# Shaping a minibinder against TsaE

The target, tRNA threonylcarbamoyladenosine biosynthesis protein TsaE from the Bacteroidota/Chlorobiota group: MTEKLPVHTEEFIFDRLGLDDAARWLFDKCASHAVWLFDAPMGAGKTTLIRAIIRRLDAGAFLGSPTFSIVHEYEGREGEKIFHFDLYRLKRFEELADIGFDMYLDRGDLIFVEWPEKALPFLDDYCRIRLEIIDPQTRRLILEKPVS

The starting 84-residue minibinder: PPKVIGIRFRAGGRRFVFPLPEAPSLGSLEELEEAIAEAARIYPRFQELRARYPGNPELERAFRVFLMMLRAILRRYERFRRAQ

Co-folded model of the target and the binder:
């Protein structure tokens, strides 16, 4: 007999002018989870959204997506450890062992992961954030998290 | 059903695959307990191989992957238990 945790989904629609509102909404909904996973097609604006999130954390200059370096590190106003991963160029999930991904999970107060599929074997809990293109100016955020 | 990942490496001219489910696909205490039991069976096999092939880079990497997956399973297990 198998029982699975239910998944709660919520949506938020925003345009270019609503980017800060989208970031605030994510904080309101995901505050209890350290790991935020970003699923979106290329060009959907997930890096732009993460930039807005980093700005709200007052964590210094946004360094861009760490596509080649795998991880960028930030420190928030109150000393929060913030790690931004981009796994797009990772070839195998085992490479996360080489960079000590579990140590980042242990140290991080907030962890953002773009292209997160290869990280899934090493994660116990997270918010999953999908970003869909409705039209050139408008996006839909879809948030999935376990019902607590 | 849980999504199983094969932890793969080569040692002594042979290929090895140790199957372990990924933590997010485990949706119940029963599934988590079964995964922990499987990890408990795999662990001594890793240690035997590490003793037989000391310093093998693929084997050491596979062992780190195994430990990282086990960490996630144990943390998810504790979260499910607290939710009781």
């Amino acid at each position: 007999m198998t029982e699975k945790l239910p998944v709660h989904t919520e949506e938020f629609i925003f345009d270019r002018l609503g980017l800060d509102d989208a970031a605030r909404w994510l904080f309101d909904k995901c505050a209890s989870h350290a790991v935020w996973l970003f699923d979106a097609p290329m060009g959907a604006g997930k890096t732009t959204l993460i930039r807005a999130i980093i700005r709200r954390l007052d964590a210094g200059a946004f360094l861009g997506s760490p596509t080649f370096s795998i991880v960028h590190e930030y420190e928030g106003r109150e000393g929060e450890k913030i790690f931004h991963f981009d796994l797009y160029r990772l070839k195998r999930f085992e490479e996360l062992a080489d960079i000590g991904f579990d140590m980042y999970l242990d140290r991080g107060d907030l962890i953002f992961v773009e292209w997160p599929e290869k990280a899934l074997p090493f994660l116990d809990d997270y918010c999953r954030i999908r970003l869909e293109i409705i039209d050139p100016q408008t996006r839909r955020l879809i948030l999935e998290k376990p019902v607590s | 059903p849980p999504k199983v990942i094969g932890i793969r490496f080569r040692a002594g001219g042979r290929r090895f695959v140790f199957p372990l489910p990924e933590a997010p696909s485990l949706g119940s205490l029963e599934e988590l307990e079964e995964a922990i039991a499987e990890a408990a069976r795999i662990y001594p096999r890793f240690q035997e191989l590490r003793a037989r092939y000391p310093g093998n880079p693929e084997l050491e990497r596979a062992f780190r992957v195994f430990l990282m997956m086990l960490r996630a399973i144990l943390r998810r297990y504790e979260r499910f238990r607290r939710a009781q």

The target site combined a hydrophobic patch (Phe93, Leu120, Pro121, Phe122, Leu123) with acidic residues (Asp98, Asp102, Asp106, Asp124, Asp125) and the N-terminal segment. The binder faced it with its second helix, first strand and nearby loops. All structures and binding effects here were computed, not measured.

Each trial modified the current lead, initially the starting design. Substitutions carried forward only where stated.

## Trial 1

With serine in place of Glu31, lysine of Arg64, phenylalanine of Met69 and tyrosine of Arg71, the modelled interface deteriorated sharply. Tyr71 lost arginine's salt bridge to target Asp106, and Lys64 paired with target Asp102 instead of Asp98. Phe69 kept methionine's partners, but the binder shifted, obscuring individual effects.

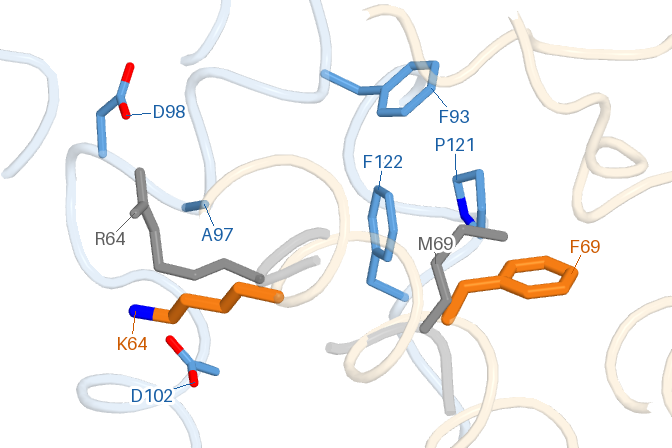
Phenylalanine for Met69 and lysine for Arg64 (old side chains gray, new orange) near target Asp98, Asp102 and Phe122 (blue). The close-ups each come from a single predicted structure, whose polar contacts are dashed; only those that persist from model to model count as bonds in the text.

## Trial 2

Tyrosine in place of Glu22, serine of Ala23 and leucine of Arg71 were expected to reduce affinity greatly. No reliable binding arrangement emerged. Glu22 had rested against target Pro121, and uncharged leucine could not reproduce Arg71's salt bridge to target Asp106.

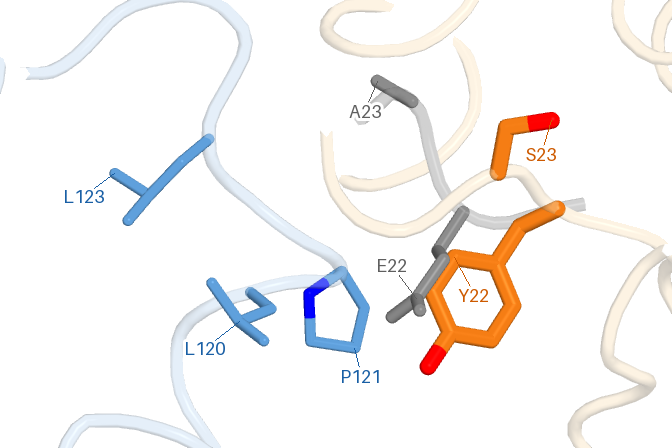
Tyrosine for Glu22 and serine for Ala23, near target Leu120, Pro121 and Leu123.

## Trial 3

Valine went in place of both Ile5 and Glu22, and aspartate of both Gly27 and Leu70. The modelled interface deteriorated. Both valines found hydrophobic partners, while position 27's backbone hydrogen bond moved from target Lys4 to Leu5. Position 70 had no consistent target contact, but aspartate, a poor helix former, may have unsettled the binder itself.

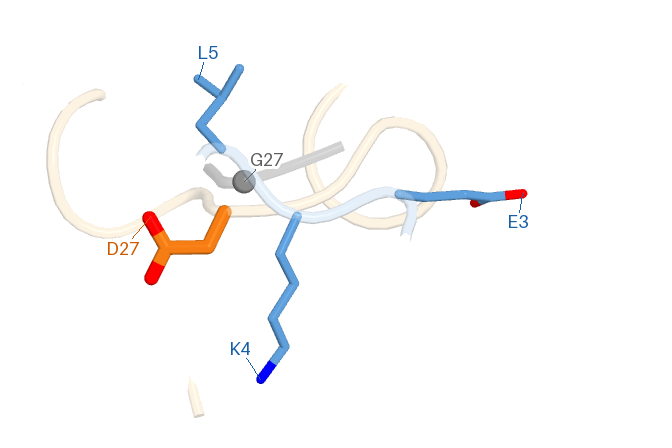
Aspartate for Gly27, beside target Glu3, Lys4 and Leu5.

## Trial 4

The modelled interface deteriorated severely with methionine in place of both Lys3 and Val65, and asparagine of Met68. The binder's placement became uncertain. Val65 and Met68 had both covered target Phe122, so a longer side chain at 65 or a short polar one at 68 plausibly spoiled that fit.

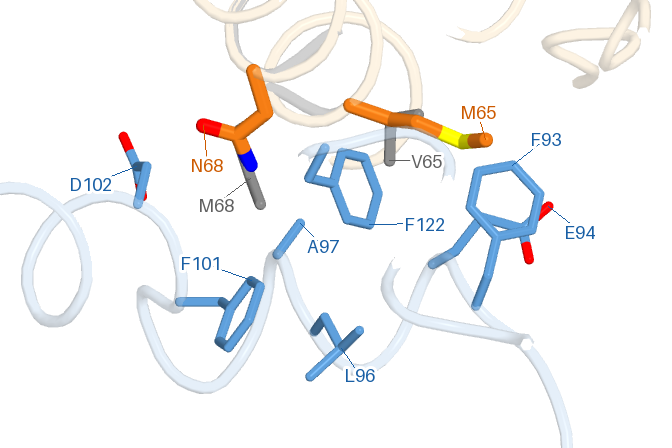
Asparagine for Met68 and methionine for Val65, overlaid on the earlier pose near target Phe93, Ala97 and Phe122.

## Trial 5

Aspartate in place of Glu22, leucine of Glu30 and asparagine of Arg75 were expected to reduce affinity substantially. Neutral Asn75 still touched target Asp124 but lost the salt bridge, and binder Arg76 let go of the same aspartate. Asp22 stayed against target Pro121, making the losses at Asp124 a likelier explanation.

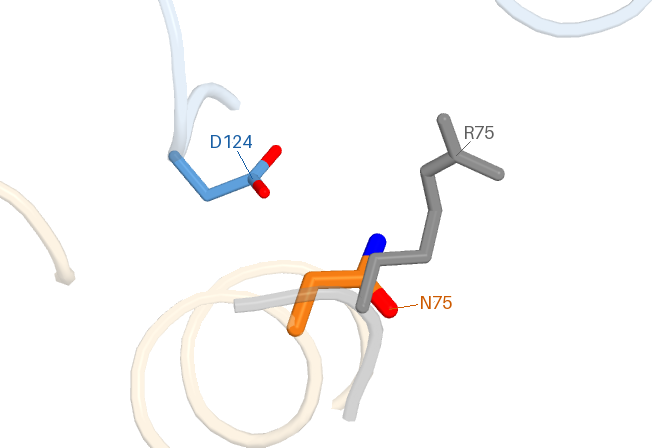
Asparagine for Arg75, beside target Asp124.

## Trial 6

This trial put tryptophan in place of Ile5, glutamate of Arg75 and tyrosine of Arg79. The modelled interface deteriorated greatly, leaving no dependable pose. The arginines had paired with target Asp124 and Asp125, which glutamate would probably repel. Tryptophan also added bulk where Ile5 had met target Phe93.

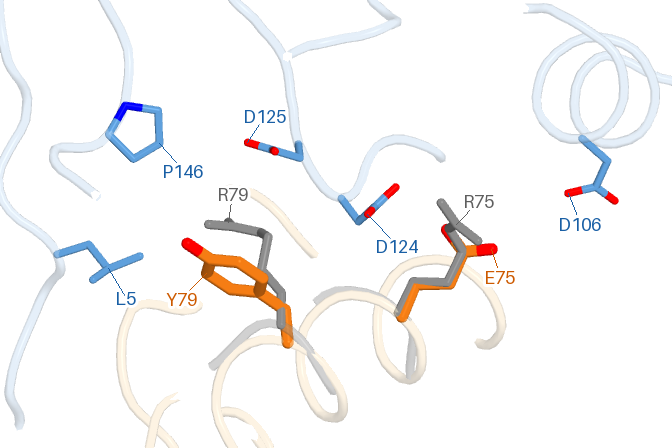
Tyrosine for Arg79 and glutamate for Arg75, overlaid on the earlier pose near target Asp124 and Asp125.

## Trial 7

Glutamine in place of Glu22, phenylalanine of Glu30 and lysine of Arg76 left predicted affinity essentially unchanged. Gln22 remained against target Pro121. Lys76 lost arginine's hydrogen bond to the target Asp124 backbone, perhaps offset by binder Arg79 pairing with that aspartate and Arg75 bonding to the target Phe122 backbone.

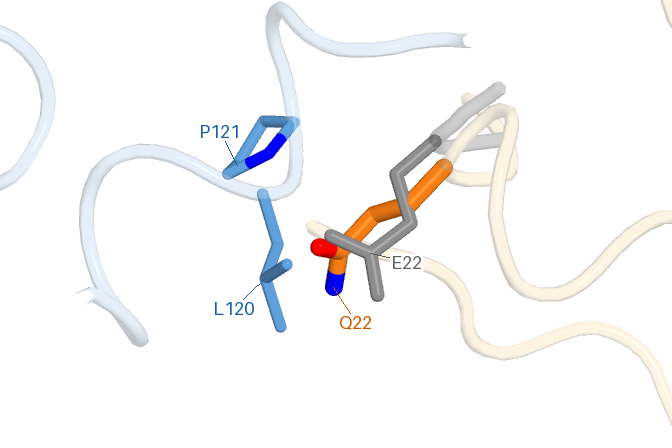
Glutamine for Glu22, near target Leu120 and Pro121.

## Trial 8

With glutamine in place of both Glu22 and Arg75, and leucine of Arg61, the modelled interface deteriorated. Leu61 and Gln75 still touched target Asp98 and Asp124, respectively, but without complementary charge. New salt bridges from binder Arg76 and Arg79 to Asp124 apparently did not make up the difference.

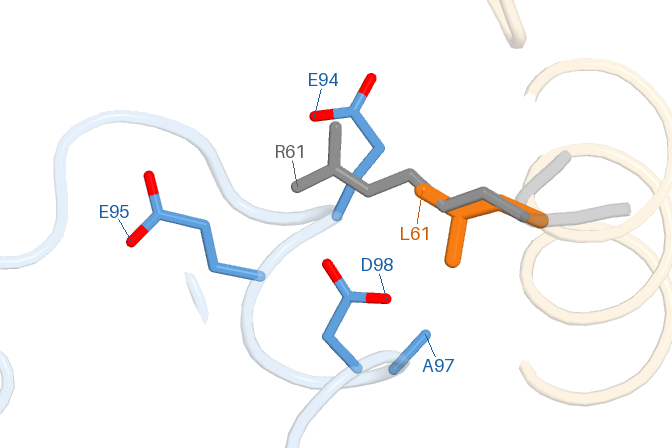
Leucine for Arg61, near target Glu94 and Asp98.

## Trial 9

Glutamate in place of Pro24, histidine of Arg61 and isoleucine of Arg71 were expected to reduce affinity sharply. The binder could not be placed reliably. Pro24 had nestled against target Leu120, Leu123 and Tyr126, and the arginines had paired with target Asp98 and Asp106. A more negative binder probably suited this acidic surface poorly.

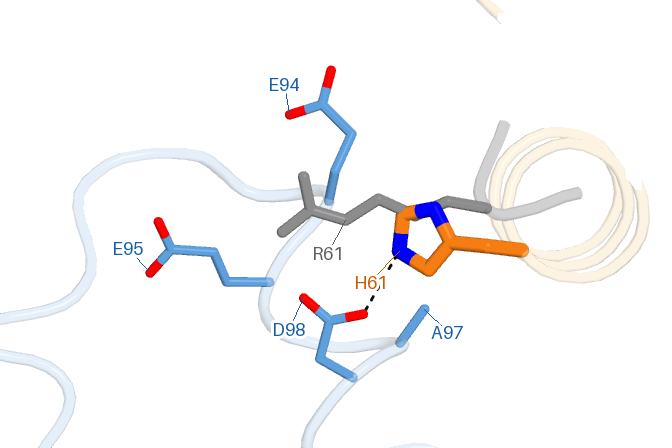
Histidine for Arg61, near target Glu94 and Asp98.

## Trial 10

The modelled interface deteriorated with glycine in place of Lys3, asparagine of Ser25, glutamate of Gly27 and histidine of Arg75. Position 27 lost its backbone hydrogen bond to target Lys4, and histidine, usually neutral, formed no salt bridge with target Asp124. Binder Pro24 also slipped off target Leu120 and Tyr126, although Ile5 and Met68 gained packing.

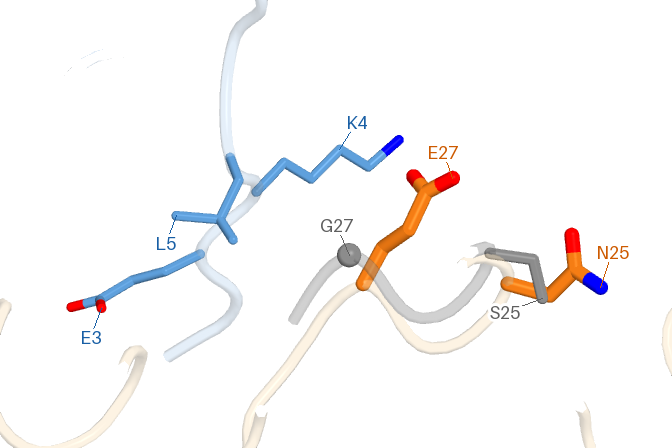
Glutamate for Gly27 and asparagine for Ser25, beside target Glu3, Lys4 and Leu5.

## Trial 11

Serine went in place of Gly27, Arg64 and Arg79, and isoleucine of Arg71. The modelled interface deteriorated severely, with no trustworthy arrangement. Removing the binder's charged partners for target Asp98, Asp106 and Asp125 probably weakened attraction all along the helix.

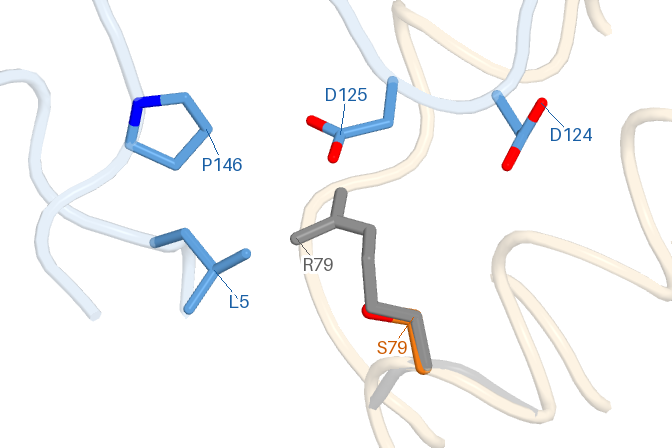
Serine for Arg79, overlaid on the earlier pose near target Asp124 and Asp125.

## Trial 12

Glutamine in place of Glu22, serine of Pro24, threonine of Ser25 and arginine of Glu31 were expected to enhance affinity, and this variant became the current lead. The charge reversal at 31 created a salt bridge to target Glu3. Gln22 reached target Leu120 as well as Pro121, Ser24 kept only target Tyr126, and Thr25 grazed target Leu5. Elsewhere, binder Arg71 gained a salt bridge to target Asp102, while Phe80 left target Leu5. The new charge pairs may have helped, but no substitution was tested alone.

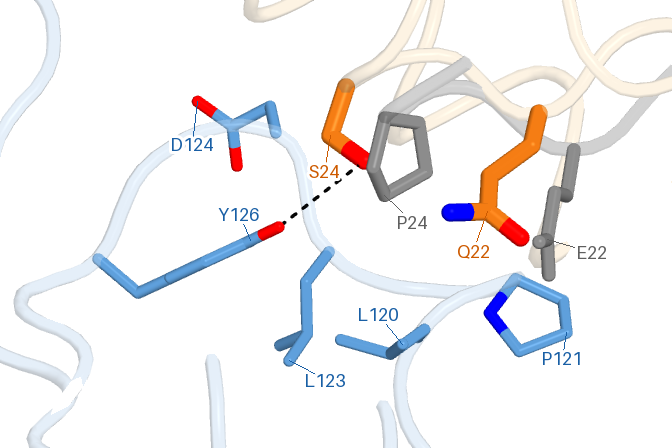
Serine for Pro24 and glutamine for Glu22, near target Leu120, Pro121 and Tyr126.

## Trial 13

With glycine in place of Pro1, valine of Lys3 and isoleucine of Leu26, the modelled interface improved, and all three joined the current lead. Val3 traded lysine's salt bridge with target Glu117 for packing against target Thr2, while Gly1 and Ile26 only brushed the target. Binder Ser24 gained a backbone hydrogen bond with target Leu123, suggesting an indirect benefit through the loop's position.

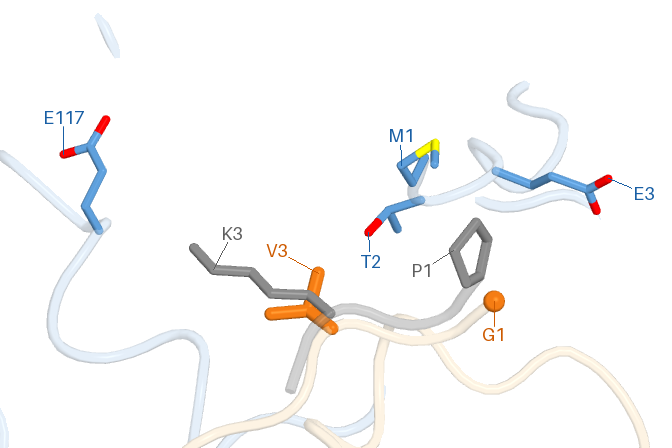
Glycine for Pro1 and valine for Lys3, near target Met1, Thr2 and Glu117.

## Trial 14

Valine in place of Gln22, proline of Ser24 and serine of Gly27 were expected to reduce affinity. Val22 kept glutamine's partners, but the restored proline lost the backbone hydrogen bond with target Leu123. Proline constrains the backbone and lacks an amide hydrogen, which may explain that loss. Binder Arg71's salt bridge to target Asp102 also disappeared.

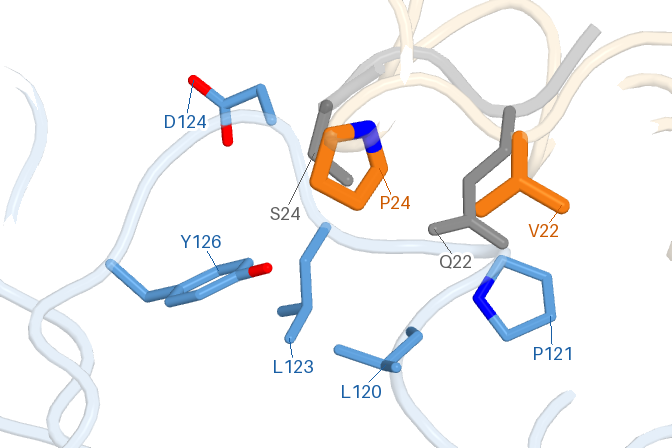
Proline for Ser24 and valine for Gln22, near target Leu120, Pro121 and Leu123.

## Trial 15

Phenylalanine went in place of both Met68 and Ala72, and lysine of Arg75. The modelled interface deteriorated greatly, and the pose became uncertain. Met68 and Ala72 had already fitted against target Phe122, so the rigid rings may have crowded it. Lysine kept the charge but shortened the side chain that had paired with target Asp106 in the current lead.

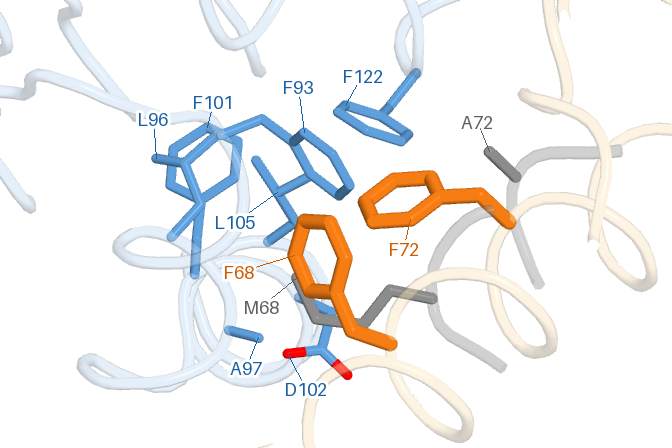
Phenylalanine for Met68 and Ala72, near target Ala97, Asp102 and Phe122.

## Trial 16

The modelled interface deteriorated with asparagine in place of Gly1, lysine of Arg61 and histidine of Arg75. Asn1 changed little. Lys61 preserved the salt bridge to target Asp98 but lost packing against target Glu94 and Glu95, while His75 gave up the bridge to target Asp106. Either loss could have contributed.

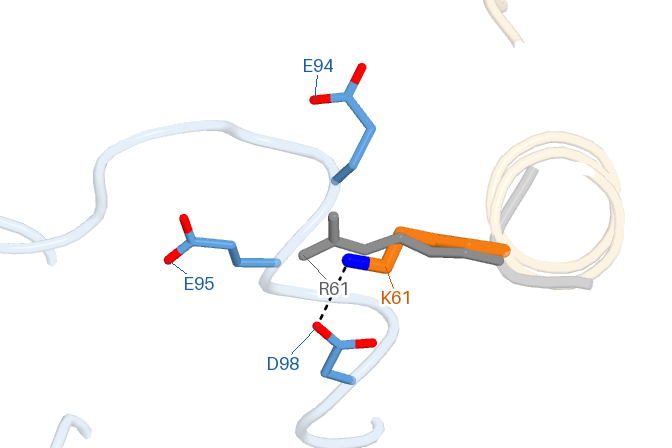
Lysine for Arg61, near target Glu94, Glu95 and Asp98.

## Trial 17

Aspartate in place of Gly27, methionine of Val65 and glutamine of Arg75 were expected to reduce affinity substantially. No convincing pose emerged. Compact Val65 had sat against target Phe93, Glu94 and Phe122, where methionine may have been too long, and glutamine lacked the charge to pair with target Asp106.

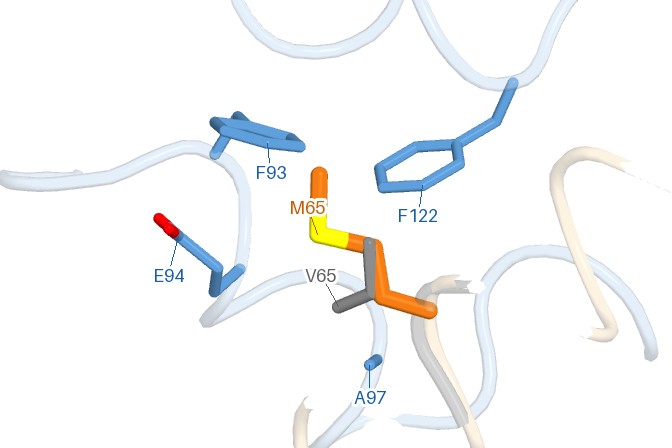
Methionine for Val65, overlaid on the earlier pose near target Phe93, Glu94 and Phe122.

## Trial 18

With glutamine in place of Ala23, histidine of Arg64 and glutamate of Arg75, the modelled interface deteriorated sharply. The binder's position was unresolved. Histidine was probably a poor substitute in Arg64's salt bridge to target Asp98, and Glu75 would have brought negative charge toward target Asp106 and Asp124.

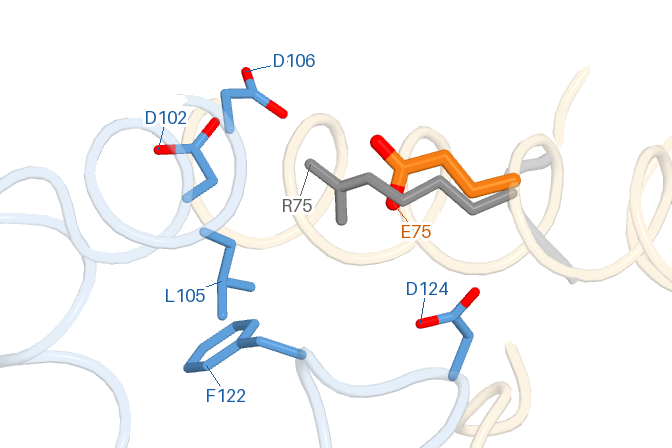
Glutamate for Arg75, overlaid on the earlier pose near target Asp106 and Asp124.

## Trial 19

Leucine in place of Gln22, threonine of Arg64, methionine of Val65 and tyrosine of Arg71 were expected to reduce affinity greatly. The complex could not be modelled with confidence. Plausible causes were the missing charge partners for target Asp98 and Asp102, and extra bulk beside target Phe93.

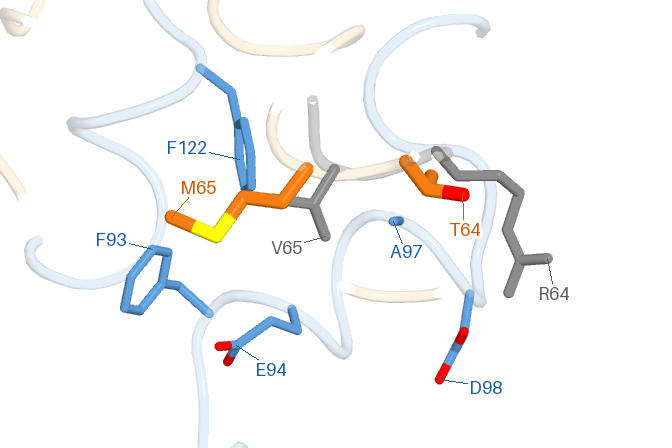
Methionine for Val65 and threonine for Arg64, near target Phe93, Asp98 and Phe122.

## What the predictions favor

The best design came from trial 13, and its modelled interface was greatly improved over the start: GPVVIGIRFRAGGRRFVFPLPQASTIGSLERLEEAIAEAARIYPRFQELRARYPGNPELERAFRVFLMMLRAILRRYERFRRAQ

It carried Gln22, Ser24, Thr25 and Arg31 from trial 12, plus Gly1, Val3 and Ile26.

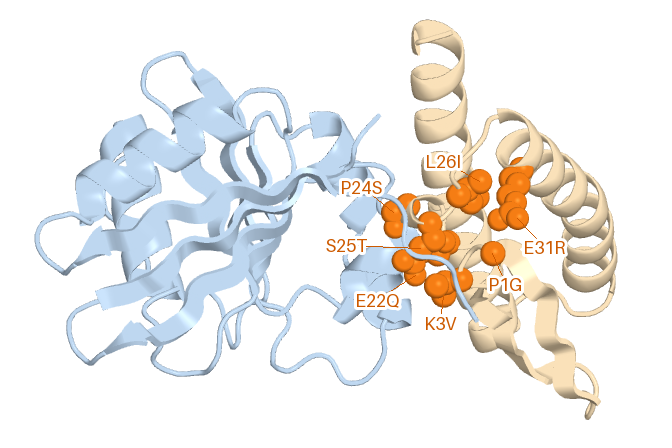
The final complex, with the target pale blue, the binder pale orange and side chains that differ from the start as orange spheres.

Against TsaE, the predictions favored a helix with small or flexible hydrophobic side chains at its center. Binder Val65, Met68, Met69 and Ala72 surrounded target Phe122, while binder Ile5 covered target Phe93 and Pro121. Arginines matched the nearby acids: binder Arg61 and Arg64 paired with target Asp98, Arg71 with Asp102, Arg75 with Asp106 and Arg79 with Asp125. Binder Arg76 and Arg79 also hydrogen-bonded to the target Asp124 backbone.

The gains came from substitutions outside that helix, leaving a loop with Gln22 against target Leu120 and Pro121, and Ser24 backbone-bonded to target Leu123.

The predictions argued against replacing the arginines at binder positions 61, 64, 71, 75 or 79, enlarging Val65 or Ala72, putting asparagine or phenylalanine at 68, or giving Gly27 a side chain. Because substitutions always came in groups, these preferences remain inferences from the combinations tried.